Replacements in a 71-residue minibinder against an ester cyclase, and their predicted effects

The target is an ester cyclase from Chloroflexota, and the sequence shown may be one domain of it.

Target sequence: MTTYIQLTQQLHNAFSNADYDAVLALVADDIETVSYSNGYQSKGKDGFRTFFMGFASAFPDITITHRNIIASGDWVAVEFGATGTNTGTLMTPNGAAPPTGRKVEFNVCEVHEWKDGKLTRLVNYQDAMSLMAQLGLLPQPAGL
Starting binder sequence: LSKRERVYAYLIPFFFEVLPPKIPPEFAVKLGEAYVKEFEAGAETEEFKKKVEEAKRRLEELKRKVEEAKQ

Predicted complex (target, then binder):
């Protein structure tokens, strides 16, 4: 029997391998997606695709490494790092920005709710200020 | 296909078939122009270079539709 920890690992491994059909096979048709770093939320597979393609299009080499996974019942909390090089167009709150060419590493916590072997809710917590700083997209205070 | 080419091969139909109705039309044109440039820069295999040429044709169709909608 496949555990929800194992399904979370399968989900992120499929994403890291750009196997998006495998990613979508693990999620419910009415999946709720929440990203607090940019205020994004949606319901449905199309919205979930928009969410993860936001990362993959900007960082086509993006790779996830799990650091900690905690599960209780239908819930999984996963801490992970993601590394990538910004060779694709960035979607920012101020519109599309050209690629910076910079390598980034960002730290993420996702909370997943599973039901009947399908992901029904994904909430993503990521430090947007750290990501923007690494991309060189924050205003620099004088003397820093 | 390389990993980068697999990402782009997925992005092409997603962009042209799913995304434009959900974003402002002129932004969709600008984003499509940026993506096609990126696809071309990342194309390594002849298989994917053919997909880039198809994406260029779809971008021109998008531009035409957006321009016609202004009238």
């Amino acid at each position: 029997m496949t555990t929800y920890i194992q399904l979370t690992q399968q989900l992120h491994n499929a994403f890291s391998n750009a196997d998006y059909d495998a990613v979508l096979a693990l999620v419910a048709d009415d999946i709720e997606t929440v990203s607090y770093s940019n205020g994004y939320q949606s319901k449905g597979k199309d919205g979930f695709r928009t969410f993860f393609m936001g990362f993959a299009s900007a960082f086509p080499d993006i790779t996830i490494t799990h650091r900690n996974i905690i599960a209780s019942g239908d819930w999984v909390a996963v801490e992970f790092g993601a590394t990538g090089t910004n060779t694709g167009t960035l979607m920012t709150p101020n519109g599309a920005a050209p690629p910076t060419g910079r390598k980034v590493e960002f730290n993420v916590c996702e909370v997943h709710e599973w039901k009947d072997g399908k992901l029904t809710r994904l909430v993503n917590y990521q430090d947007a200020m750290s990501l923007m700083a690494q991309l060189g997209l924050l205003p620099q205070p004088a003397g820093l | 296909l390389s990993k980068r080419e697999r990402v782009y091969a997925y992005l092409i139909p997603f962009f042209f078939e799913v995304l434009p109705p959900k974003i402002p039309p002129e932004f969709a044109v600008k984003l499509g122009e940026a993506y096609v440039k990126e696809f071309e820069a990342g194309a390594e295999t002849e298989e994917f270079k053919k997909k880039v040429e198809e994406a260029k044709r779809r971008l021109e169709e998008l531009k035409r539709k957006v321009e016609e909608a202004k009238q």

The structures and the effects on binding described here are all computed, reasonable guesses from a structure prediction model rather than measured results.

The first variant was E38Y, made in the binder's second helix. With E38Y, predicted binding came out far weaker than for the running best, which at this point was the starting design. E38 had rested against the target's G88 and T89 and hydrogen-bonded to T89, including its backbone. Y38 had no placement the model could settle on. A likely reason is that tyrosine brought a bulky ring and no acidic group to a spot where a smaller, charged side chain had been well placed. The running best kept E38.

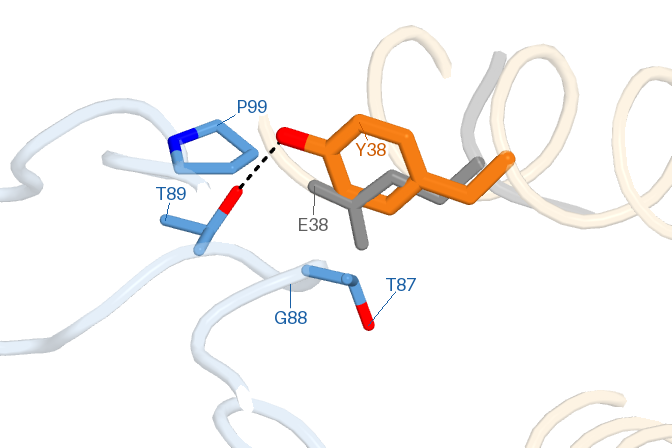
Close-up of E38Y, with the old side chain in gray, the new one in orange and the target's T87, G88, T89 and P99 in blue. These views use one predicted model apiece and draw its polar contacts as dashes; a bond that most other predictions lack is treated as absent in the text.

The next variant was Y35Q, also in the second helix. Y35Q, within the binding region of the binder, was predicted to disfavor binding to the target strongly. Y35 had lain against the target's S57, while Q35 was not placed with any confidence. Glutamine is polar and has no aromatic ring, so lost packing may have contributed, but one contact with a small serine does not explain so large a drop. Y35 stayed.

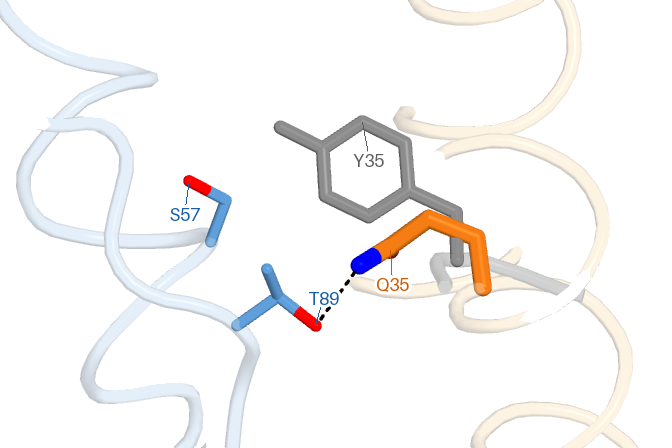
Close-up of Y35Q, with the target's S57 and T89.

Position 38 was then tried with the shorter acid, E38D. Our model suggested that E38D greatly enhanced recognition of the target. D38 kept every contact E38 had made: it touched G88 and T89 and hydrogen-bonded to T89 and its backbone. Elsewhere, the binder's K3 now touched the target's A18, R4 hydrogen-bonded to the backbone of T87, and V7 reached Y20. Perhaps the smaller acid kept the charge while letting the binder sit closer. The running best now carried D38.

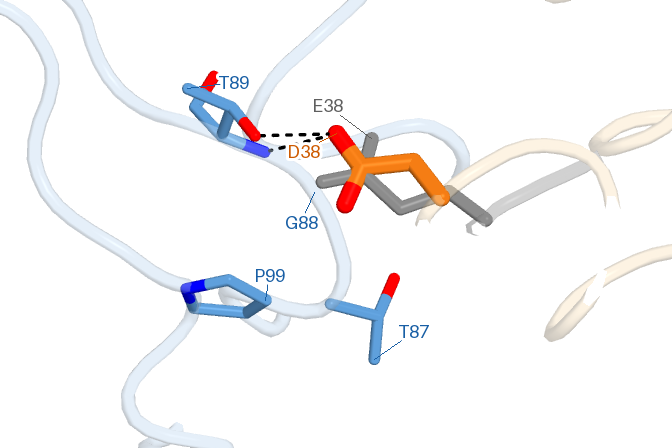
Close-up of E38D, with the target's T87, G88, T89 and P99.

The same position was next given the largest side chain, D38W. With D38W, the binder was predicted to bind the target far less tightly. The contacts of D38 with G88 and T89 were replaced by a tryptophan whose position the model left uncertain. As with tyrosine, the replacement removed the acid and added a large aromatic ring, and either change could plausibly have done the harm. D38 stayed.

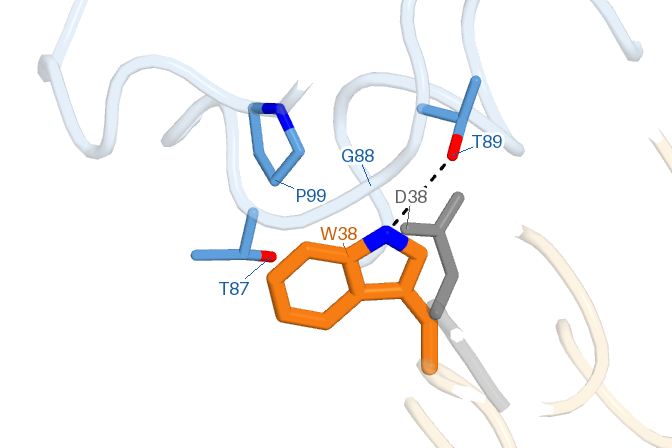
Close-up of D38W, with the target's T87, G88, T89 and P99.

In the first helix, the variant R4F was tried. With R4F, predicted binding came out far weaker than for the running best. R4 had lain along the target's P60 and hydrogen-bonded to the backbone of T87. F4 still touched P60 but lost the hydrogen bond, which a phenylalanine side chain cannot make. The binder's Y8 gained a contact with S57 and a hydrogen bond to its backbone, yet this did not make up the difference. The loss of a charged, hydrogen-bonding side chain is the likeliest reason. R4 stayed.

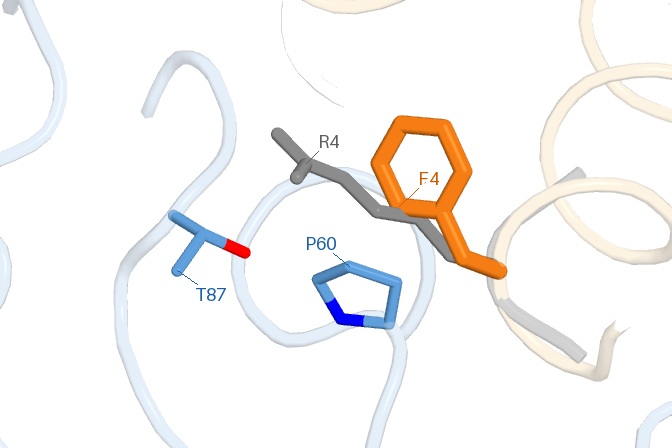
Close-up of R4F, with the target's P60 and T87.

Two replacements then came together: K3S in the first helix and L31F in the second. K3S and L31F, both within the binding region, were predicted to disfavor binding to the target strongly. K3 had hydrogen-bonded to the backbone of the target's S16 and I62 and touched A18 and D61; L31 had rested against M91. Neither S3 nor F31 was placed reliably. Serine is short and uncharged, and phenylalanine is bulkier than leucine, but this variant cannot show which of them did the damage. K3 and L31 both stayed.

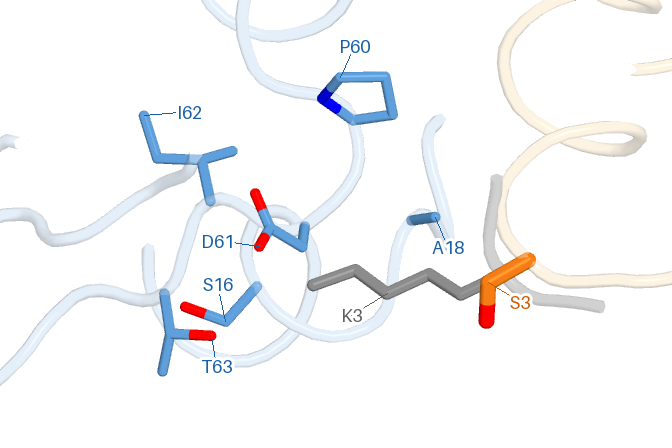
Close-up of K3S, with the target's S16, A18, P60, D61, I62 and T63.

Another pair followed: L1M at the binder's first residue and A34L in the second helix. Our model suggested that L1M and A34L together enhanced recognition of the target. Residue 1 had no steady contact with the target before or after. A34 had touched T89; L34 touched both T89 and A96. The binder's L11 also gained S57, while V7 lost Y20 and Y8 lost P60. The larger hydrophobic side chain at 34 is a plausible source of the gain, though the pair was not separated. The running best now carried M1 and L34 as well as D38.

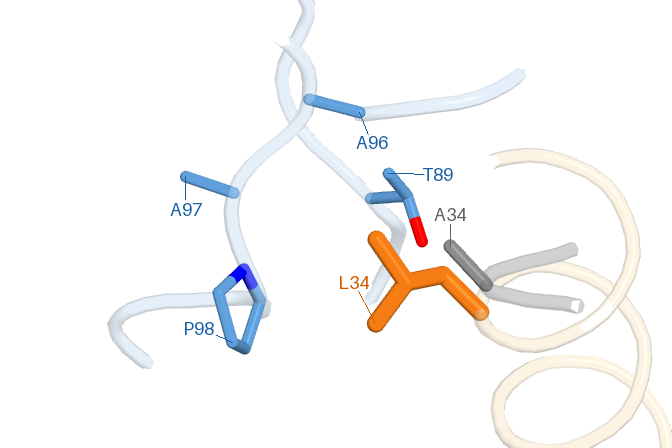
Close-up of A34L, with the target's T89, A96, A97 and P98.

The variant F14L changed a first-helix residue. With F14L, the binder was predicted to bind the target about as tightly. F14 had lain against the target's R49, T50 and M53; L14 kept R49 and M53 but lost T50, and the binder's K3 lost its hydrogen bond to the backbone of D61. Leucine is also hydrophobic, which may be why the smaller side chain served nearly as well. F14 stayed in the running best.

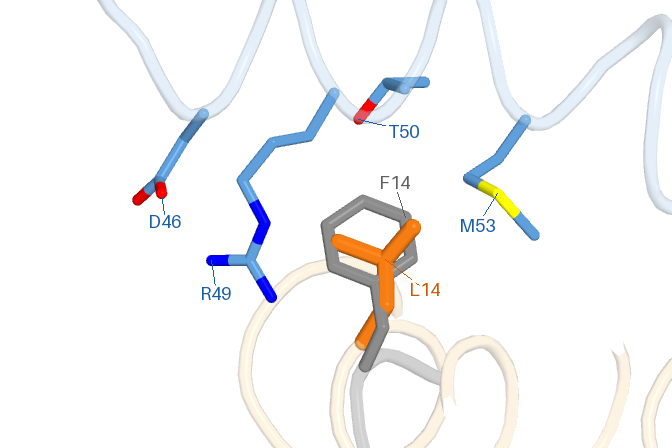
Close-up of F14L, with the target's D46, R49, T50 and M53.

Near the end of the first helix, P20A was tried. With P20A, predicted binding came out stronger than for the running best. Neither P20 nor A20 had a steady contact with the target, and the only recorded change was that the binder's F27 lost its contact with G95. The contacts therefore do not explain the gain. Alanine suits a helix better than proline does, so an indirect effect on the binder's own shape is possible. A20 joined M1, L34 and D38 in the running best.

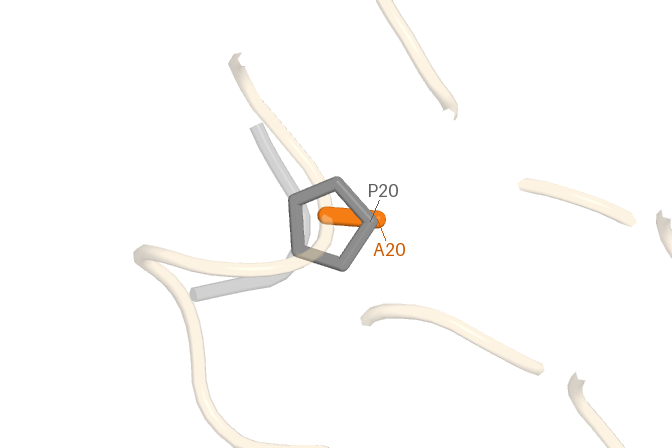
Close-up of P20A, where no target residue is close enough to be drawn.

The first-helix variant R6Q came next. R6Q, within the binding region of the binder, was predicted to have a neutral influence on binding to the target. R6 had hydrogen-bonded to the backbone of the target's N17; Q6 kept only a slight contact with that residue. The bond apparently counted for little, perhaps because neighboring contacts held this region in place. R6 stayed.

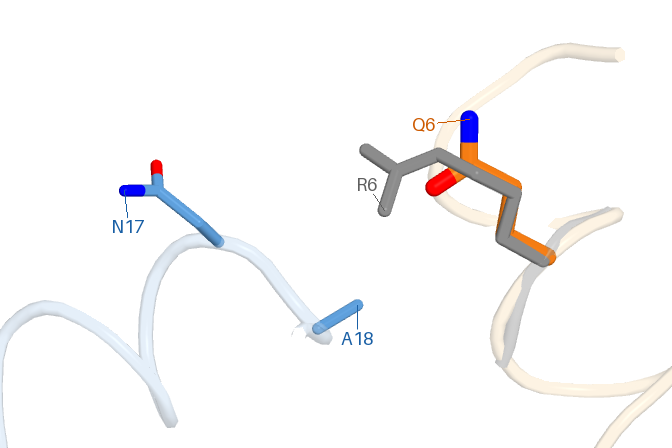
Close-up of R6Q, with the target's N17 and A18.

K3 was then changed alone, to K3Q. Our model suggested that K3Q did not noticeably affect recognition of the target. K3 had hydrogen-bonded to the backbone of S16, D61 and I62 and touched A18 and D61. Q3 hydrogen-bonded to the backbone of S16 and P60 and touched N17 and A18, while the binder's Y8 regained P60. Glutamine is polar and can still hydrogen-bond, which may be why losing the positive charge cost little. K3 stayed.

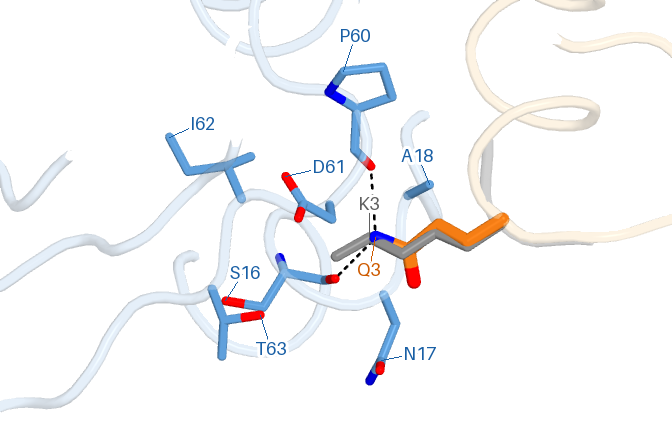
Close-up of K3Q, with the target's S16, N17, A18, P60, D61, I62 and T63.

The variant K22P removed a charged side chain from the end of the first helix. With K22P, the binder was predicted to bind the target about as tightly. K22 had formed a salt bridge with the target's D46, and P22 made no steady contact at all. The binder's L19 gained a contact with T50, which may have offset part of the loss. K22 stayed.

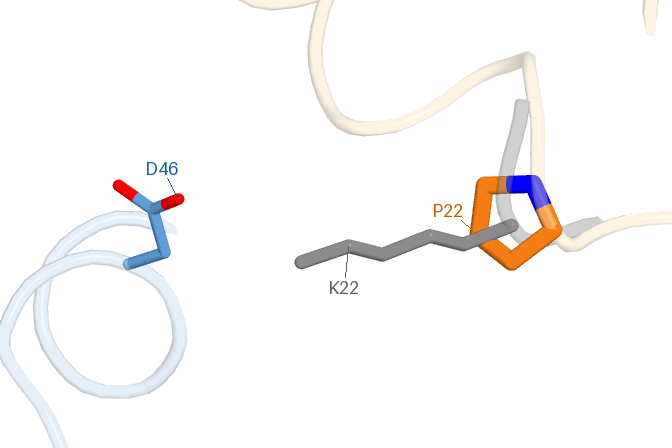
Close-up of K22P, with the target's D46.

Position 38 was returned to the longer acid, D38E. With D38E, predicted binding came out weaker than for the running best. E38 made the same contacts with G88 and T89 as D38 had. The differences lay elsewhere: R4 lost its hydrogen bond to the backbone of T87, L34 lost both T89 and A96, and Y8 gained P60. Since the charge was unchanged, the extra length of glutamate probably disturbed how its neighbors fitted. D38 stayed.

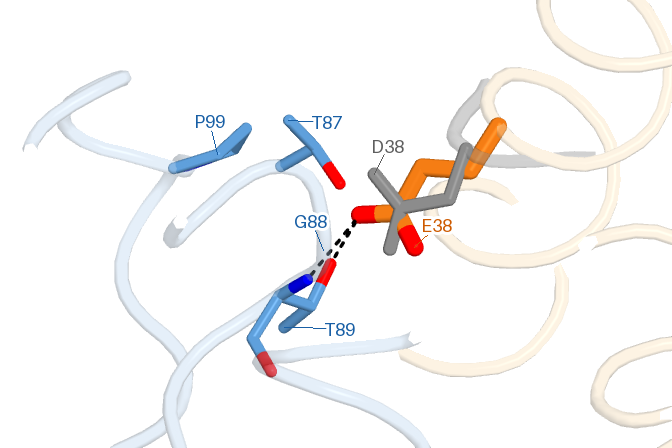
Close-up of D38E, with the target's T87, G88, T89 and P99.

K22 was also replaced by an aromatic residue, K22F. K22F was predicted to have a neutral influence on binding to the target. The salt bridge with the target's D46 disappeared, and F22 found no steady contact to replace it. Together with K22P, this suggests that the salt bridge added little to the computed binding. K22 stayed.

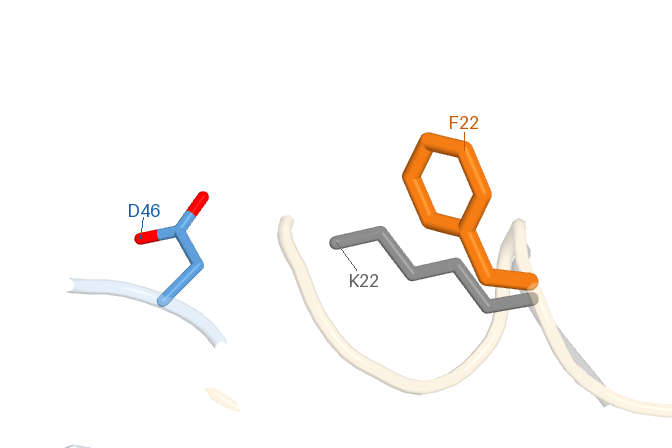
Close-up of K22F, with the target's D46.

In the second helix, F27V was tried. Our model suggested that F27V left recognition of the target about the same. F27 had touched the target's M91 and A96; the smaller V27 had no steady contact, while the binder's L19 gained T50. The contacts of F27 seem to have been worth little here, or to have been offset elsewhere. F27 stayed.

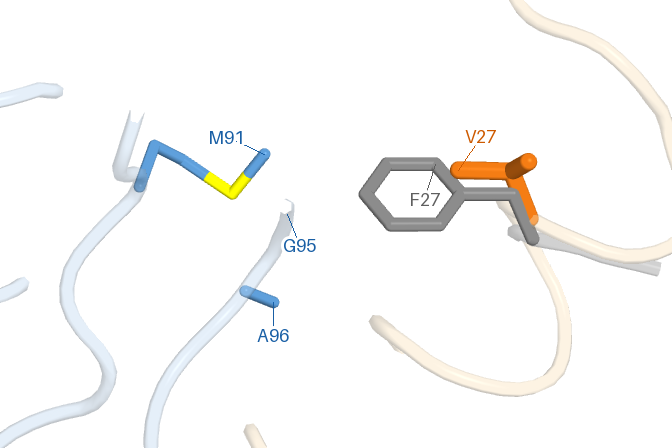
Close-up of F27V, with the target's M91, G95 and A96.

Two more replacements were combined, F14D and D38Y. With F14D and D38Y, the binder was predicted to bind the target far less tightly. F14 had touched R49, T50 and M53, and D38 had held G88 and T89; neither new side chain was placed with confidence. Tyrosine at 38 had already done badly alone in the starting design, so it may account for much of the loss. The share due to a charged aspartate at 14 remains unknown. F14 and D38 stayed.

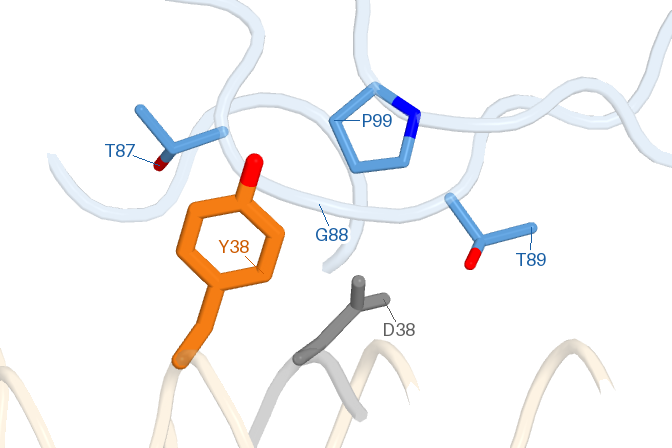
Close-up of D38Y, with the target's T87, G88, T89 and P99.

Another pair, F27E and D38A, followed. With F27E and D38A, predicted binding came out far weaker than for the running best. E27 made no steady contact, and A38 had only loose contact with T87, G88 and T89, without the hydrogen bonds of D38. R4 also lost its bond to the backbone of T87. There were gains: Y8 touched P60, L19 touched T50, and the backbone of L34 hydrogen-bonded to T89. Alanine's lack of an acidic group is a likely factor, but the new charge at 27 was not tested separately. F27 and D38 stayed.

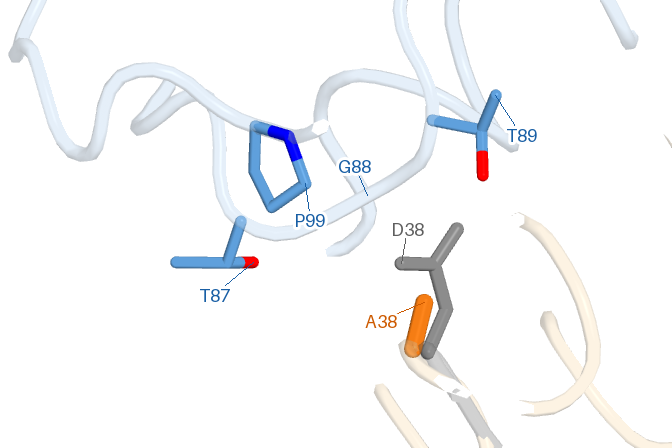
Close-up of D38A, with the target's T87, G88, T89 and P99.

The variant L62F lay in the third helix. L62F was predicted to have a neutral influence on binding to the target. Neither L62 nor F62 made steady contact with the target, which fits the lack of effect. L62 stayed.

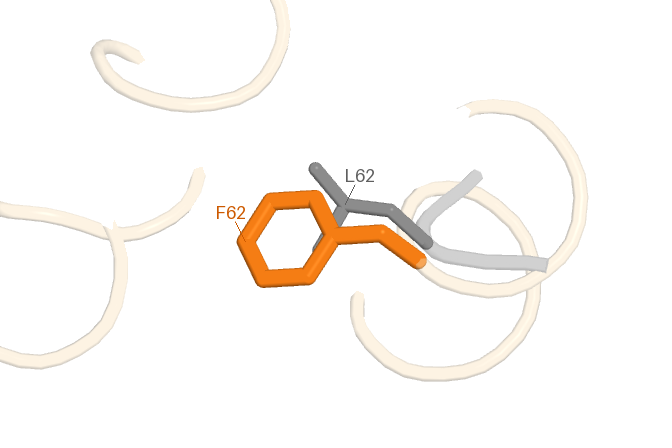
Close-up of L62F, where no target residue is close enough to be drawn.

The overall best was therefore the design carrying L1M, P20A, A34L and E38D, with predicted binding far stronger than that of the starting design.

Final binder sequence: MSKRERVYAYLIPFFFEVLAPKIPPEFAVKLGELYVKDFEAGAETEEFKKKVEEAKRRLEELKRKVEEAKQ

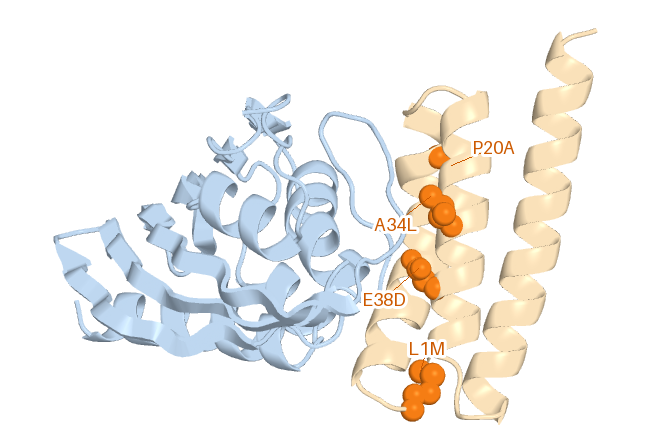
The whole final complex, with the target in pale blue, the binder in pale orange and the side chains that differ from the start as orange spheres.

The predictions favor a binder that meets the target's G88 and T89 with a short acidic side chain at position 38. Aspartate did best there, glutamate was weaker, and tyrosine and tryptophan were far worse; alanine also failed, though only alongside F27E. At position 4, they favor arginine, which reaches P60 and the backbone of T87, over phenylalanine. At 35, they favor tyrosine over glutamine. Near T89 and A96, a larger hydrophobic residue at 34 looks helpful, with the caution that A34L was tried only with L1M.

Other positions appear more tolerant. Position 3, beside S16 and D61, accepted lysine or glutamine, while serine was tried only in a failing pair. Position 14, against R49 and M53, accepted phenylalanine or leucine; a charge there is doubtful but unproven. The contacts of R6, K22 and F27 could each be lost with little predicted cost. P20A is a reminder that a residue away from the target can still matter. What the predictions most clearly advise against is a bulky aromatic at 38, or giving up the arginine at 4 for one.